Interviewer: This site on SsrA-binding protein from Enterobacterales sets leucine, isoleucine and tryptophan among lysines and glutamates, so a binder has to cover greasy surface while meeting charges of both signs. Our candidate is a 64-residue minibinder.

The target sequence is: MKKNYIILNKKIYHDFFIKEEIEAGIILQGWEVKSLRLNKITISNSYVSIFHNSTKVFLLNSNINPLNTICNHIKYNPIRKRELLLNKKEIFLLKNYLNCKGFTIVVIGLYWKKSWCKLKIAVVKGKKKYDKRHLLKKKEWNINKMRLIKKNIKI

The starting binder is: DEEEEDEEERYKDLRLAVERMREAYEEGDEETYEILLAYLEDNEDELENFPDLYYAFLSIISLQ

Here is the predicted structure of the unmutated complex.
């Protein structure tokens, strides 16, 4: 099924080397789900936090604007921390990368999988001027390698 | 195939939510427990499709 994005930060793919992408569940309240159906979320300042002695992973600083039709008797917090649903293997992977120098976790976006929301996050390393040149050389090498393989297919 | 992969993904998310609710109860974290209880109640129709998870959910709320 094709992903139906609520919000997508495509600049992540241009600004960073992606080491690992992880698709997590996210604990949402009913009013938040209604707001997400109308794409009323901001993730520009959001980040993922893993506490030192915990297996809990949170999406922080994500702002979900309530709908005008939400019941006035409901207390809501648009910027509450939102716990992510990741298995122990995925949490261990994230912790291992965060122990390595130069890696960070970024939010790529949110999307609908049928009726439920998923958060796409990535372990990334920043791109610098000379790092981009190395990536271009690697891509060029891979293209040349594929040409050589095609020449050698006939026997 | 896509439907089976989606069902496996949903099972994973629901199982993790049930596990987190039990952990919150055991830790005395009432705020987290209430958020997870509401989340699972809002998705109870899907949770019912997985009898092992639904039984686990019911067993946790019976501890009250």
């Amino acid at each position: 099924m094709k992903k139906n994005y609520i919000i997508l930060n495509k600049k992540i793919y241009h600004d960073f080397f992606i080491k690992e992408e992880i698709e997590a569940g996210i604990i949402l309240q009913g009013w938040e789900v209604k707001s997400l159906r109308l794409n009323k979320i901001t993730i520009s300042n959001s980040y993922v936090s893993i506490f030192h002695n915990s297996t809990k992973v949170f999406l922080l600083n994500s702002n979900i604007n309530p709908l005008n039709t939400i019941c006035n008797h409901i207390k809501y917090n648009p910027i509450r921390k939102r716990e992510l649903l990741l298995n122990k293997k995925e949490i261990f992977l994230l912790k291992n990368y965060l122990n390595c120098k130069g890696f960070t976790i970024v939010v790529i976006g949110l999307y609908w999988k049928k009726s439920w929301c998923k958060l796409k996050i990535a372990v990334v390393k920043g791109k610098k001027k000379y790092d981009k040149r190395h990536l271009l050389k690697k891509k060029e090498w891979n293209i040349n390698k594929m040409r050589l393989i095609k020449k050698n297919i006939k026997i | 195939d896509e439907e089976e992969e989606d069902e496996e993904e949903r099972y994973k998310d629901l199982r993790l939510a049930v596990e987190r609710m039990r952990e919150a109860y055991e830790e005395g974290d009432e705020e987290t427990y209430e958020i997870l209880l509401a989340y699972l109640e809002d998705n109870e129709d899907e949770l019912e499709n997985f009898p092992d998870l639904y039984y686990a959910f019911l067993s946790i709320i019976s501890l009250q």

How do they meet?

Designer: Every structure and outcome here is a prediction, with no measured affinity behind it. The binder's first helix runs past target W116, K118, L85 and E83, and its second reaches target I27. Each step makes substitutions in the template, meaning the best binder so far.

Interviewer: We begin with E3Q, K12R and E27Y in the first helix. E3 grazes target K114, K12 lies against target N87 and pairs with E90, and E27 forms a salt bridge with target K56. What happens?

Designer: Predicted affinity falls, and the starting design stays. No reliable bound arrangement emerges. Losing the charge pair with target K56 could matter, but the substitutions cannot be separated here.

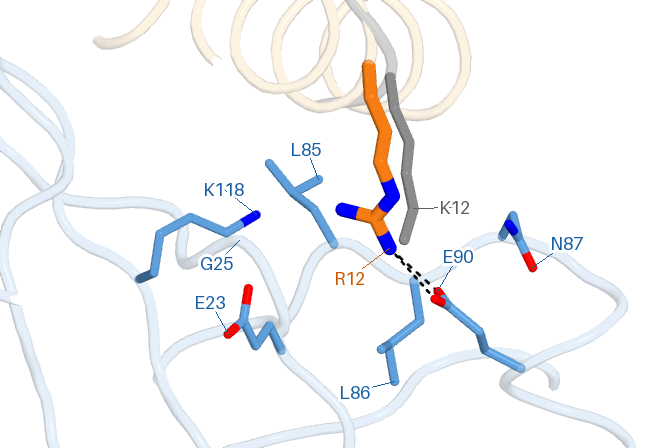
Binder K12R near target N87 and E90, with the old side chain gray, the new one orange and target residues blue. Dashes in these pictures mark polar contacts in a single prediction; the text goes by what most predictions agree on, which may be fewer bonds.

Interviewer: What about R20L alone? This first-helix arginine makes a salt bridge with target E83.

Designer: Predicted affinity falls steeply, and the binder can no longer be placed with confidence. Leucine has neither arginine's charge nor its reach, so I infer that the pairing with target E83 is an anchor.

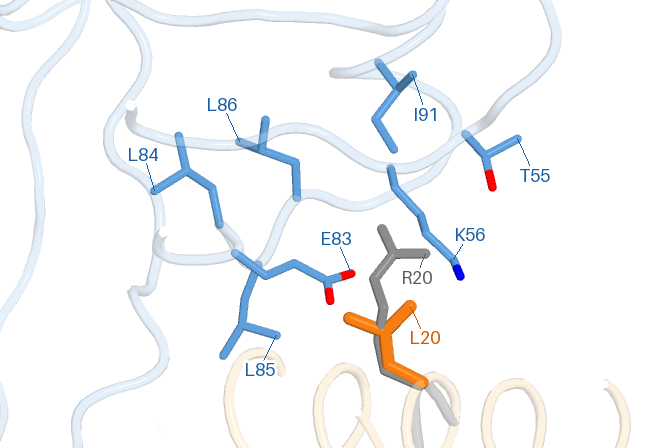
Binder R20L, overlaid on the earlier design's pose, near target K56 and E83.

Interviewer: Next come E9S and A38G. In the first helix, E9 bridges to target K118 but sits near the target's acidic E23. A38, in the second, has no lasting contact.

Designer: Here predicted affinity rises, and both enter the template. S9 hydrogen bonds to target K118 and binder D13 settles against target L85, although binder D6 loses its bridge to target K113. Serine plausibly keeps hold of the lysine without repelling the glutamate, but A38G may contribute too.

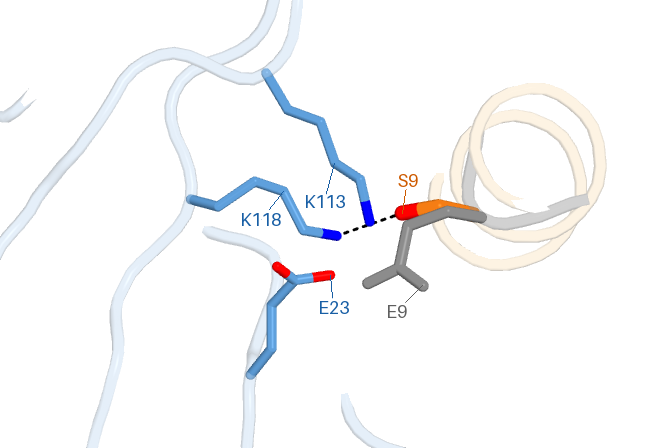
Binder E9S among target E23, K113 and K118.

Interviewer: And D13Q with E46F? D13 touches target L85 and pairs with K118, while E46, on the second helix, now rests against target W116.

Designer: There is a large fall in predicted affinity, with no trustworthy pose to inspect. Neutral glutamine cannot keep the salt bridge to target K118, a likely cost, though the bulky phenylalanine could also interfere.

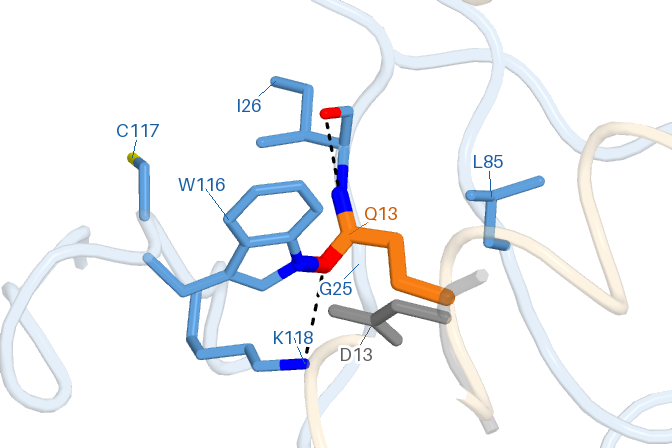
Binder D13Q beside target L85, W116 and K118.

Interviewer: Suppose that same glutamate beside target W116 is changed by itself, as E46A.

Designer: Predicted affinity rises, so A46 is carried forward. Alanine makes no persistent contact, and the contacts therefore don't explain the gain. Perhaps it helps to remove a charge from beside the aromatic ring, or alanine steadies the helix.

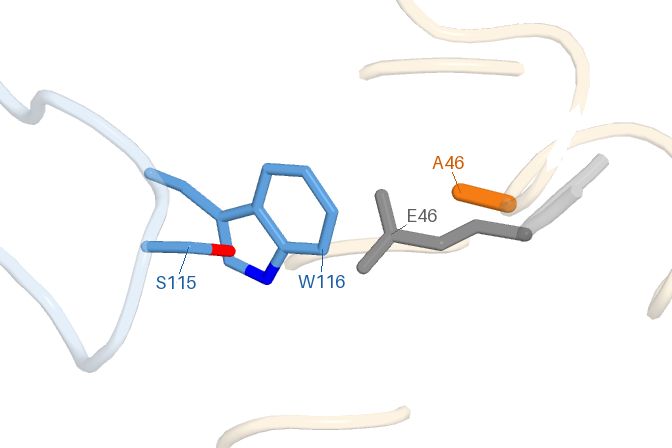
Binder E46A near target S115 and W116.

Interviewer: Back in the first helix, we have D6N and K12Q. D6 leans on target K113, and K12 meets target N87 and E90.

Designer: The pair makes predicted affinity fall sharply. N6 still touches target K113, but Q12 disengages, and binder R15 loses a hydrogen bond to target N87. I suspect the missing positive charge opposite target E90, although D6N also removes a charge near target lysines.

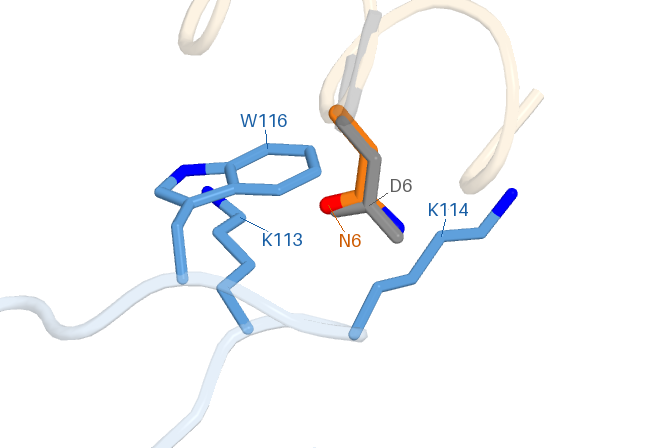
Binder D6N with target K113, K114 and W116.

Interviewer: How do E3K, S9A and K12E fare? E3 skims target K114, S9 hydrogen bonds to target K118, and K12 has its bridge to target E90.

Designer: Predicted affinity falls a long way. K3 and E12 have no stable partners, and A9 only brushes target K113 and K118. Binder L16 and A17 gain contact with target N87 and L85 respectively, but binder R15 loses its hydrogen bond. Both charge reversals put like charges near each other, which probably adds to the cost of losing the serine hydroxyl.

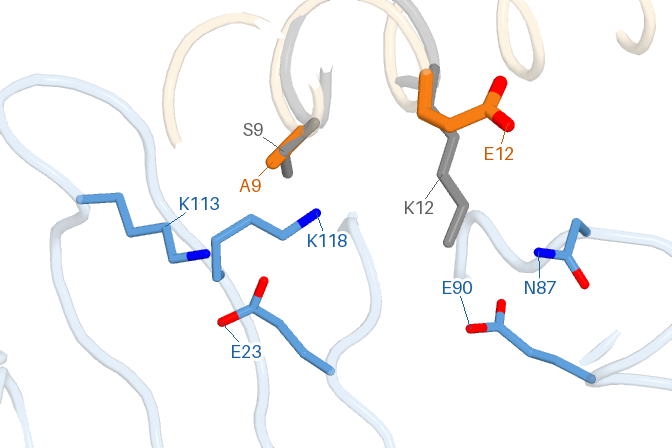
Binder S9A and K12E with target E23, N87, E90 and K118.

Interviewer: Then what does K12R do alone, replacing the lysine that meets target N87 and E90?

Designer: Predicted affinity is about level, and the template keeps lysine. Arginine preserves the bridge to target E90 and hydrogen bonds to the backbone of target L85, but it approaches the positive target K118, and binder R15 lets go of target N87. Those effects may cancel. This also suggests that E3Q or E27Y was the trouble in the first step, albeit on a different template.

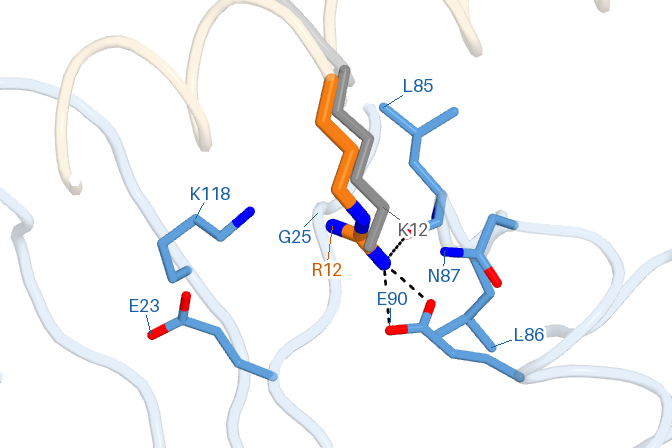
Binder K12R among target L85, N87, E90 and K118.

Interviewer: Now K12R comes with R10L and Y11R. Besides the lysine's usual contacts, R10 lies against target W116, and Y11 has no regular partner.

Designer: Little changes in predicted affinity, so none is kept. L10 still meets target W116, R11 stays uninvolved, and R12 again pairs with target E90 close to K118. The tryptophan seems to accept a hydrocarbon neighbor without needing a positive charge.

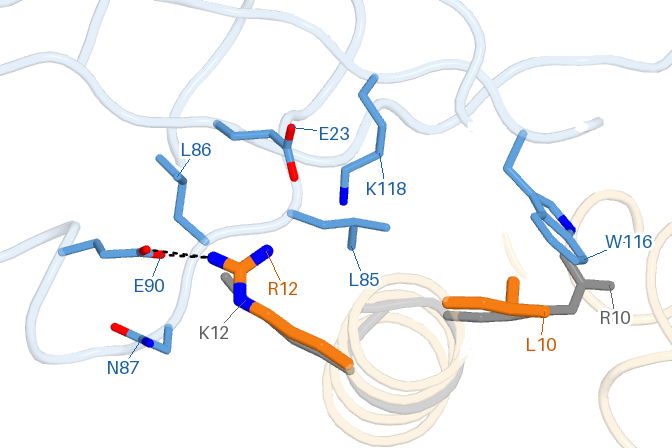
Binder K12R and R10L with target E90, W116 and K118.

Interviewer: What of E2D, T32S and I35V? E2 has no steady contact in this template. On the second helix, T32 just reaches target E83, and I35 lightly touches target I27, Q29 and R80.

Designer: Predicted affinity holds roughly steady, and the template stands. D2 and S32 make no lasting contact, while V35 keeps the same light touches. Binder E5 gains a bridge to target K113 and binder N43 meets target W116, without evident benefit. These conservative changes probably sit too far toward the margins to matter.

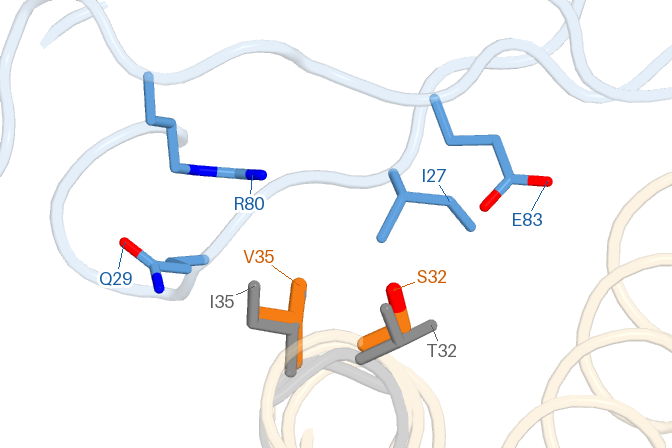
Binder I35V and T32S near target I27, Q29, R80 and E83.

Interviewer: Consider L16G and E27K in the first helix. L16 nestles against target L85 and L86, and E27 pairs with target K56.

Designer: A steep fall in predicted affinity follows. G16 hardly reaches target L85 and K27 has no partner, although binder A17 and Y39 pick up contact with that leucine. Glycine removes hydrophobic cover and tends to loosen a helix, while lysine turns an attraction into a likely repulsion. Either could be responsible.

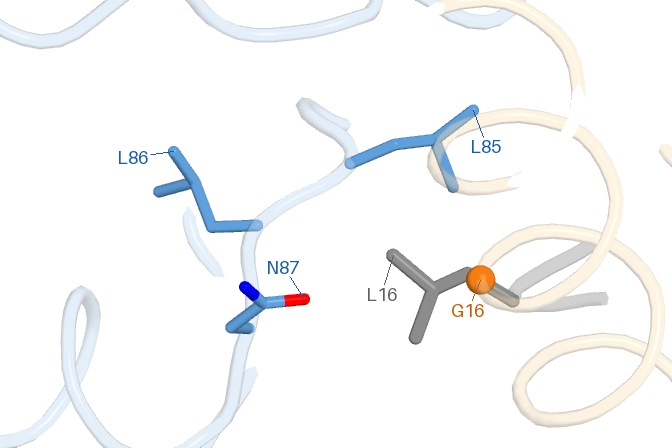
Binder L16G beside target L85, L86 and N87.

Interviewer: This step combines K12Q, R20S and D42T. K12 pairs with target E90, R20 lies along target K56 and bridges to E83, and second-helix D42 grazes target Q29 and G30.

Designer: Predicted affinity falls heavily, leaving no dependable model of the complex. The positive partners of target E90 and E83 disappear together, which fits the earlier losses at those positions. The part played by D42T is unknown.

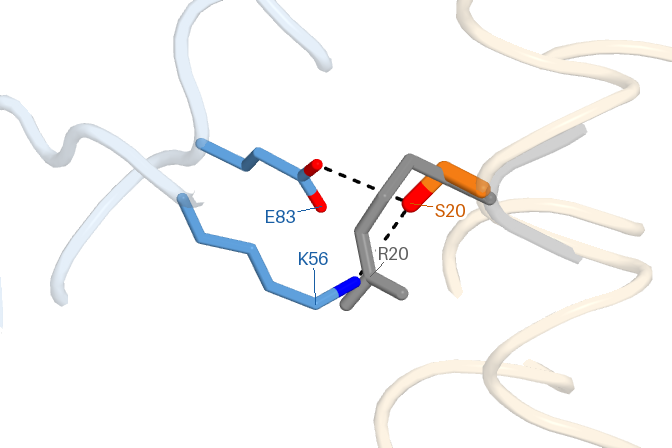
Binder R20S with target K56 and E83.

Interviewer: And E3Y, K12R and A46L? E3 is in faint contact with target K114, K12 meets target N87 and E90, and A46 touches nothing consistently.

Designer: Predicted affinity is essentially unchanged, as is the template. Y3 finds no partner, R12 behaves as it does alone, L46 reaches target W116, and binder D29 pairs with target K56. Restoring contact from position 46 brings no apparent gain, so the earlier benefit there may have come from removing glutamate.

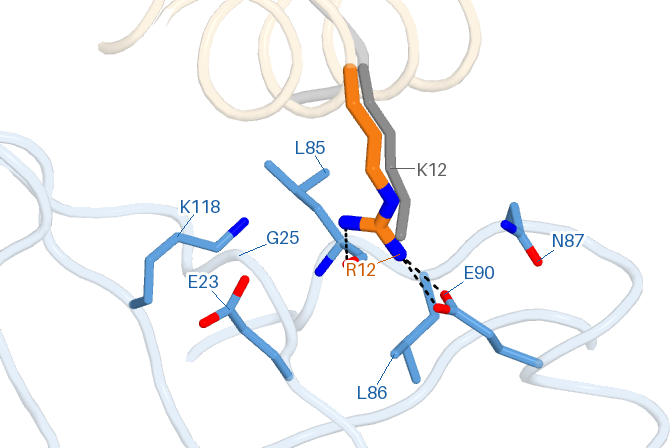
Binder K12R near target L85, E90 and K118.

Interviewer: Take S9D, L36N and D42A. S9 hydrogen bonds to target K118, second-helix L36 covers target I27, and D42 skims target Q29 and G30.

Designer: Together they bring a large fall in predicted affinity. D9 bridges to target K113 and K118 and hydrogen bonds to W116, but it puts an acid back near target E23. N36 scarcely reaches target I27, and A42 has no contact. Renewed repulsion or lost hydrophobic cover may outweigh the added salt bridges.

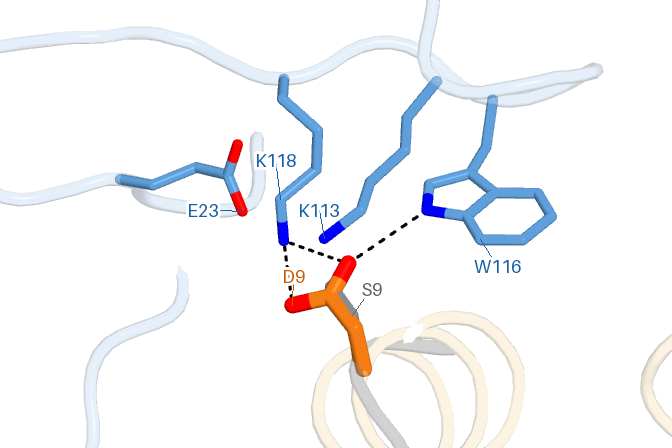
Binder S9D among target E23, K113, W116 and K118.

Interviewer: What if only those second-helix positions change, with L36E at target I27 and D42N by target Q29 and G30?

Designer: Again predicted affinity falls sharply, this time without a credible pose. A carboxylate is costly to bury against isoleucine, so L36E is my main suspect. However, both polar replacements of L36 come with a change at D42, which leaves the blame unresolved.

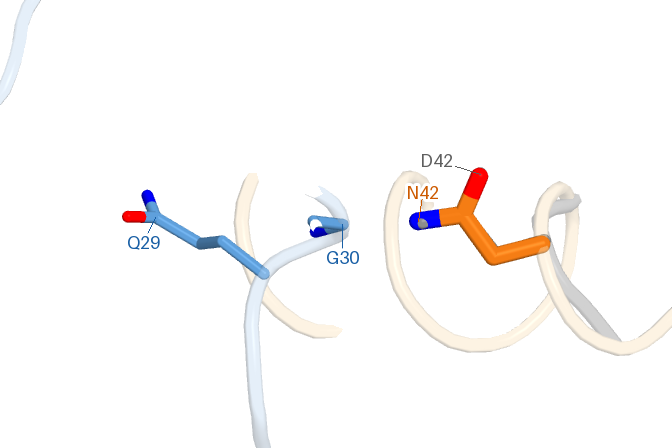
Binder D42N, overlaid on the earlier design's pose, beside target Q29 and G30.

Interviewer: Next are D1S, R10L and L36I. D1 is in the terminal loop without a stable contact, R10 rests on target W116, and L36 on target I27.

Designer: Predicted affinity rises, and all three join the template. S1 remains free, L10 and I36 keep their predecessors' partners, and binder Y39 gains contact with target L28 and L85. Isoleucine's different branching might let the second helix sit more snugly. Still, nothing is isolated here, and R10L gave no net gain in its earlier combination.

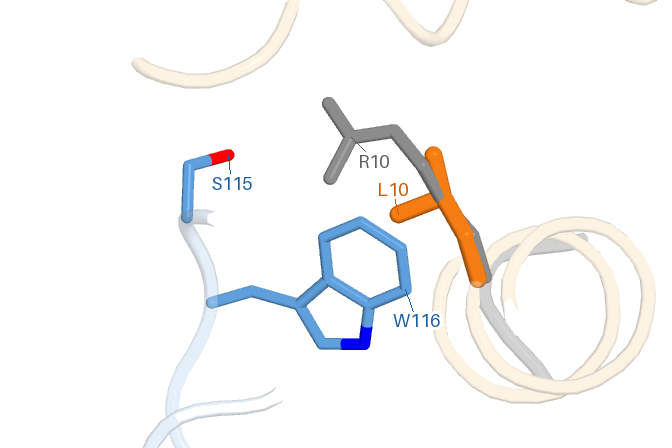
Binder R10L next to target S115 and W116.

Interviewer: From there, how about L10Q and R20P? L10 touches target W116, and R20 bridges to target E83 while lying against the like-charged K56.

Designer: The fall in predicted affinity is large. Q10 still contacts target W116, but P20 only grazes target E83, and binder E27 loses its bridge to target K56. Proline removes the charge and probably distorts the helix, making it the likelier cause.

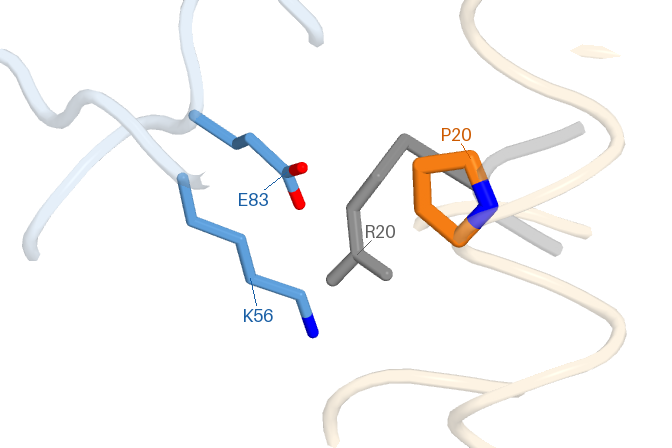
Binder R20P near target K56 and E83.

Interviewer: What happens with L10K, D13Y and A17L? L10 sits against target W116, D13 pairs with target K118, and both D13 and A17 adjoin target L85.

Designer: Predicted affinity falls far below the template's, and the binder's placement becomes uncertain. Larger side chains may crowd target L85, and, as with D13Q, the acid facing target K118 is gone. Lysine's share cannot be judged.

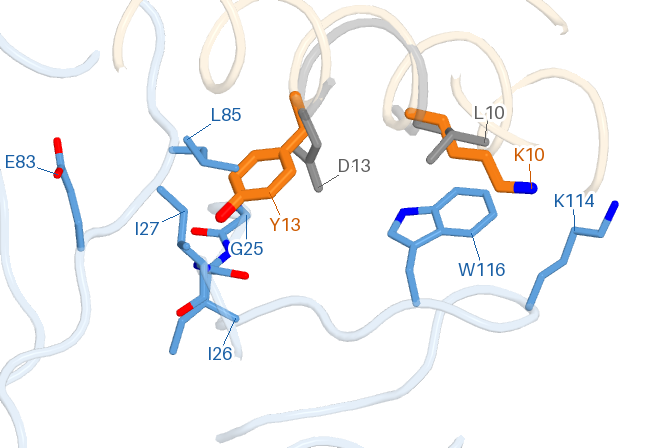
Binder D13Y and L10K, overlaid on the earlier design's pose, with target L85 and W116.

Interviewer: And L16D alone, where leucine lies against target L85 and L86?

Designer: Predicted affinity falls steeply, with no convincing complex. Aspartate would bring a strongly hydrated charge to a nonpolar patch. Together with the glycine variant, this suggests that position 16 needs hydrophobic bulk.

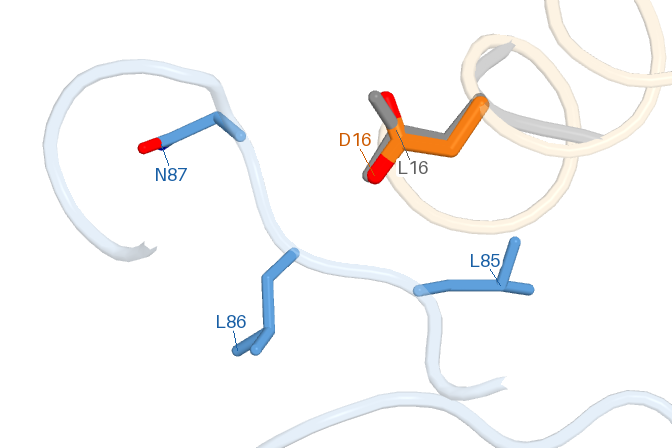
Binder L16D, overlaid on the earlier design's pose, near target L85, L86 and N87.

Interviewer: Which design comes out best overall?

Designer: The one carrying D1S, E9S, R10L, L36I, A38G and E46A. Its predicted affinity is far above the starting design's, and its interface is modelled with confidence.

Its sequence is: SEEEEDEESLYKDLRLAVERMREAYEEGDEETYEIILGYLEDNEDALENFPDLYYAFLSIISLQ

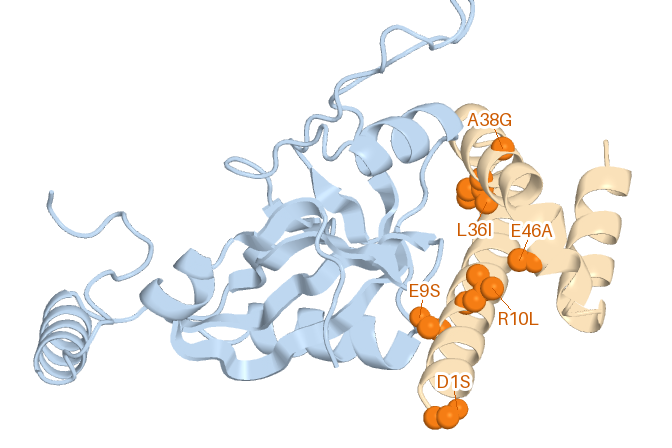
The whole final complex, with the target pale blue, the binder pale orange and side chains that differ from the start as orange spheres.

Interviewer: So what does this target want from a binder?

Designer: The predictions favor a hydrophobic center with matched charges around it. Binder L16 covers target L85 and L86, with small A17 alongside, while binder I36 and Y39 cover target I27. Binder R20 pairs with target E83, and lysine or arginine at position 12 with target E90. Acids at binder positions 13 and 27 meet target K118 and K56. The cases for L16 and R20 are clearest, since the rest depend mostly on combined substitutions.

At the edges, they favor a small, neutral hydrogen bonder at binder position 9, accept leucine or arginine at 10 against target W116, and prefer alanine to glutamate at 46. They argue against polar replacements in the hydrophobic center, glycine or proline at the first helix's key contacts, neutralizing or reversing the anchoring charges, and placing an acid beside target E23, even one that gains salt bridges.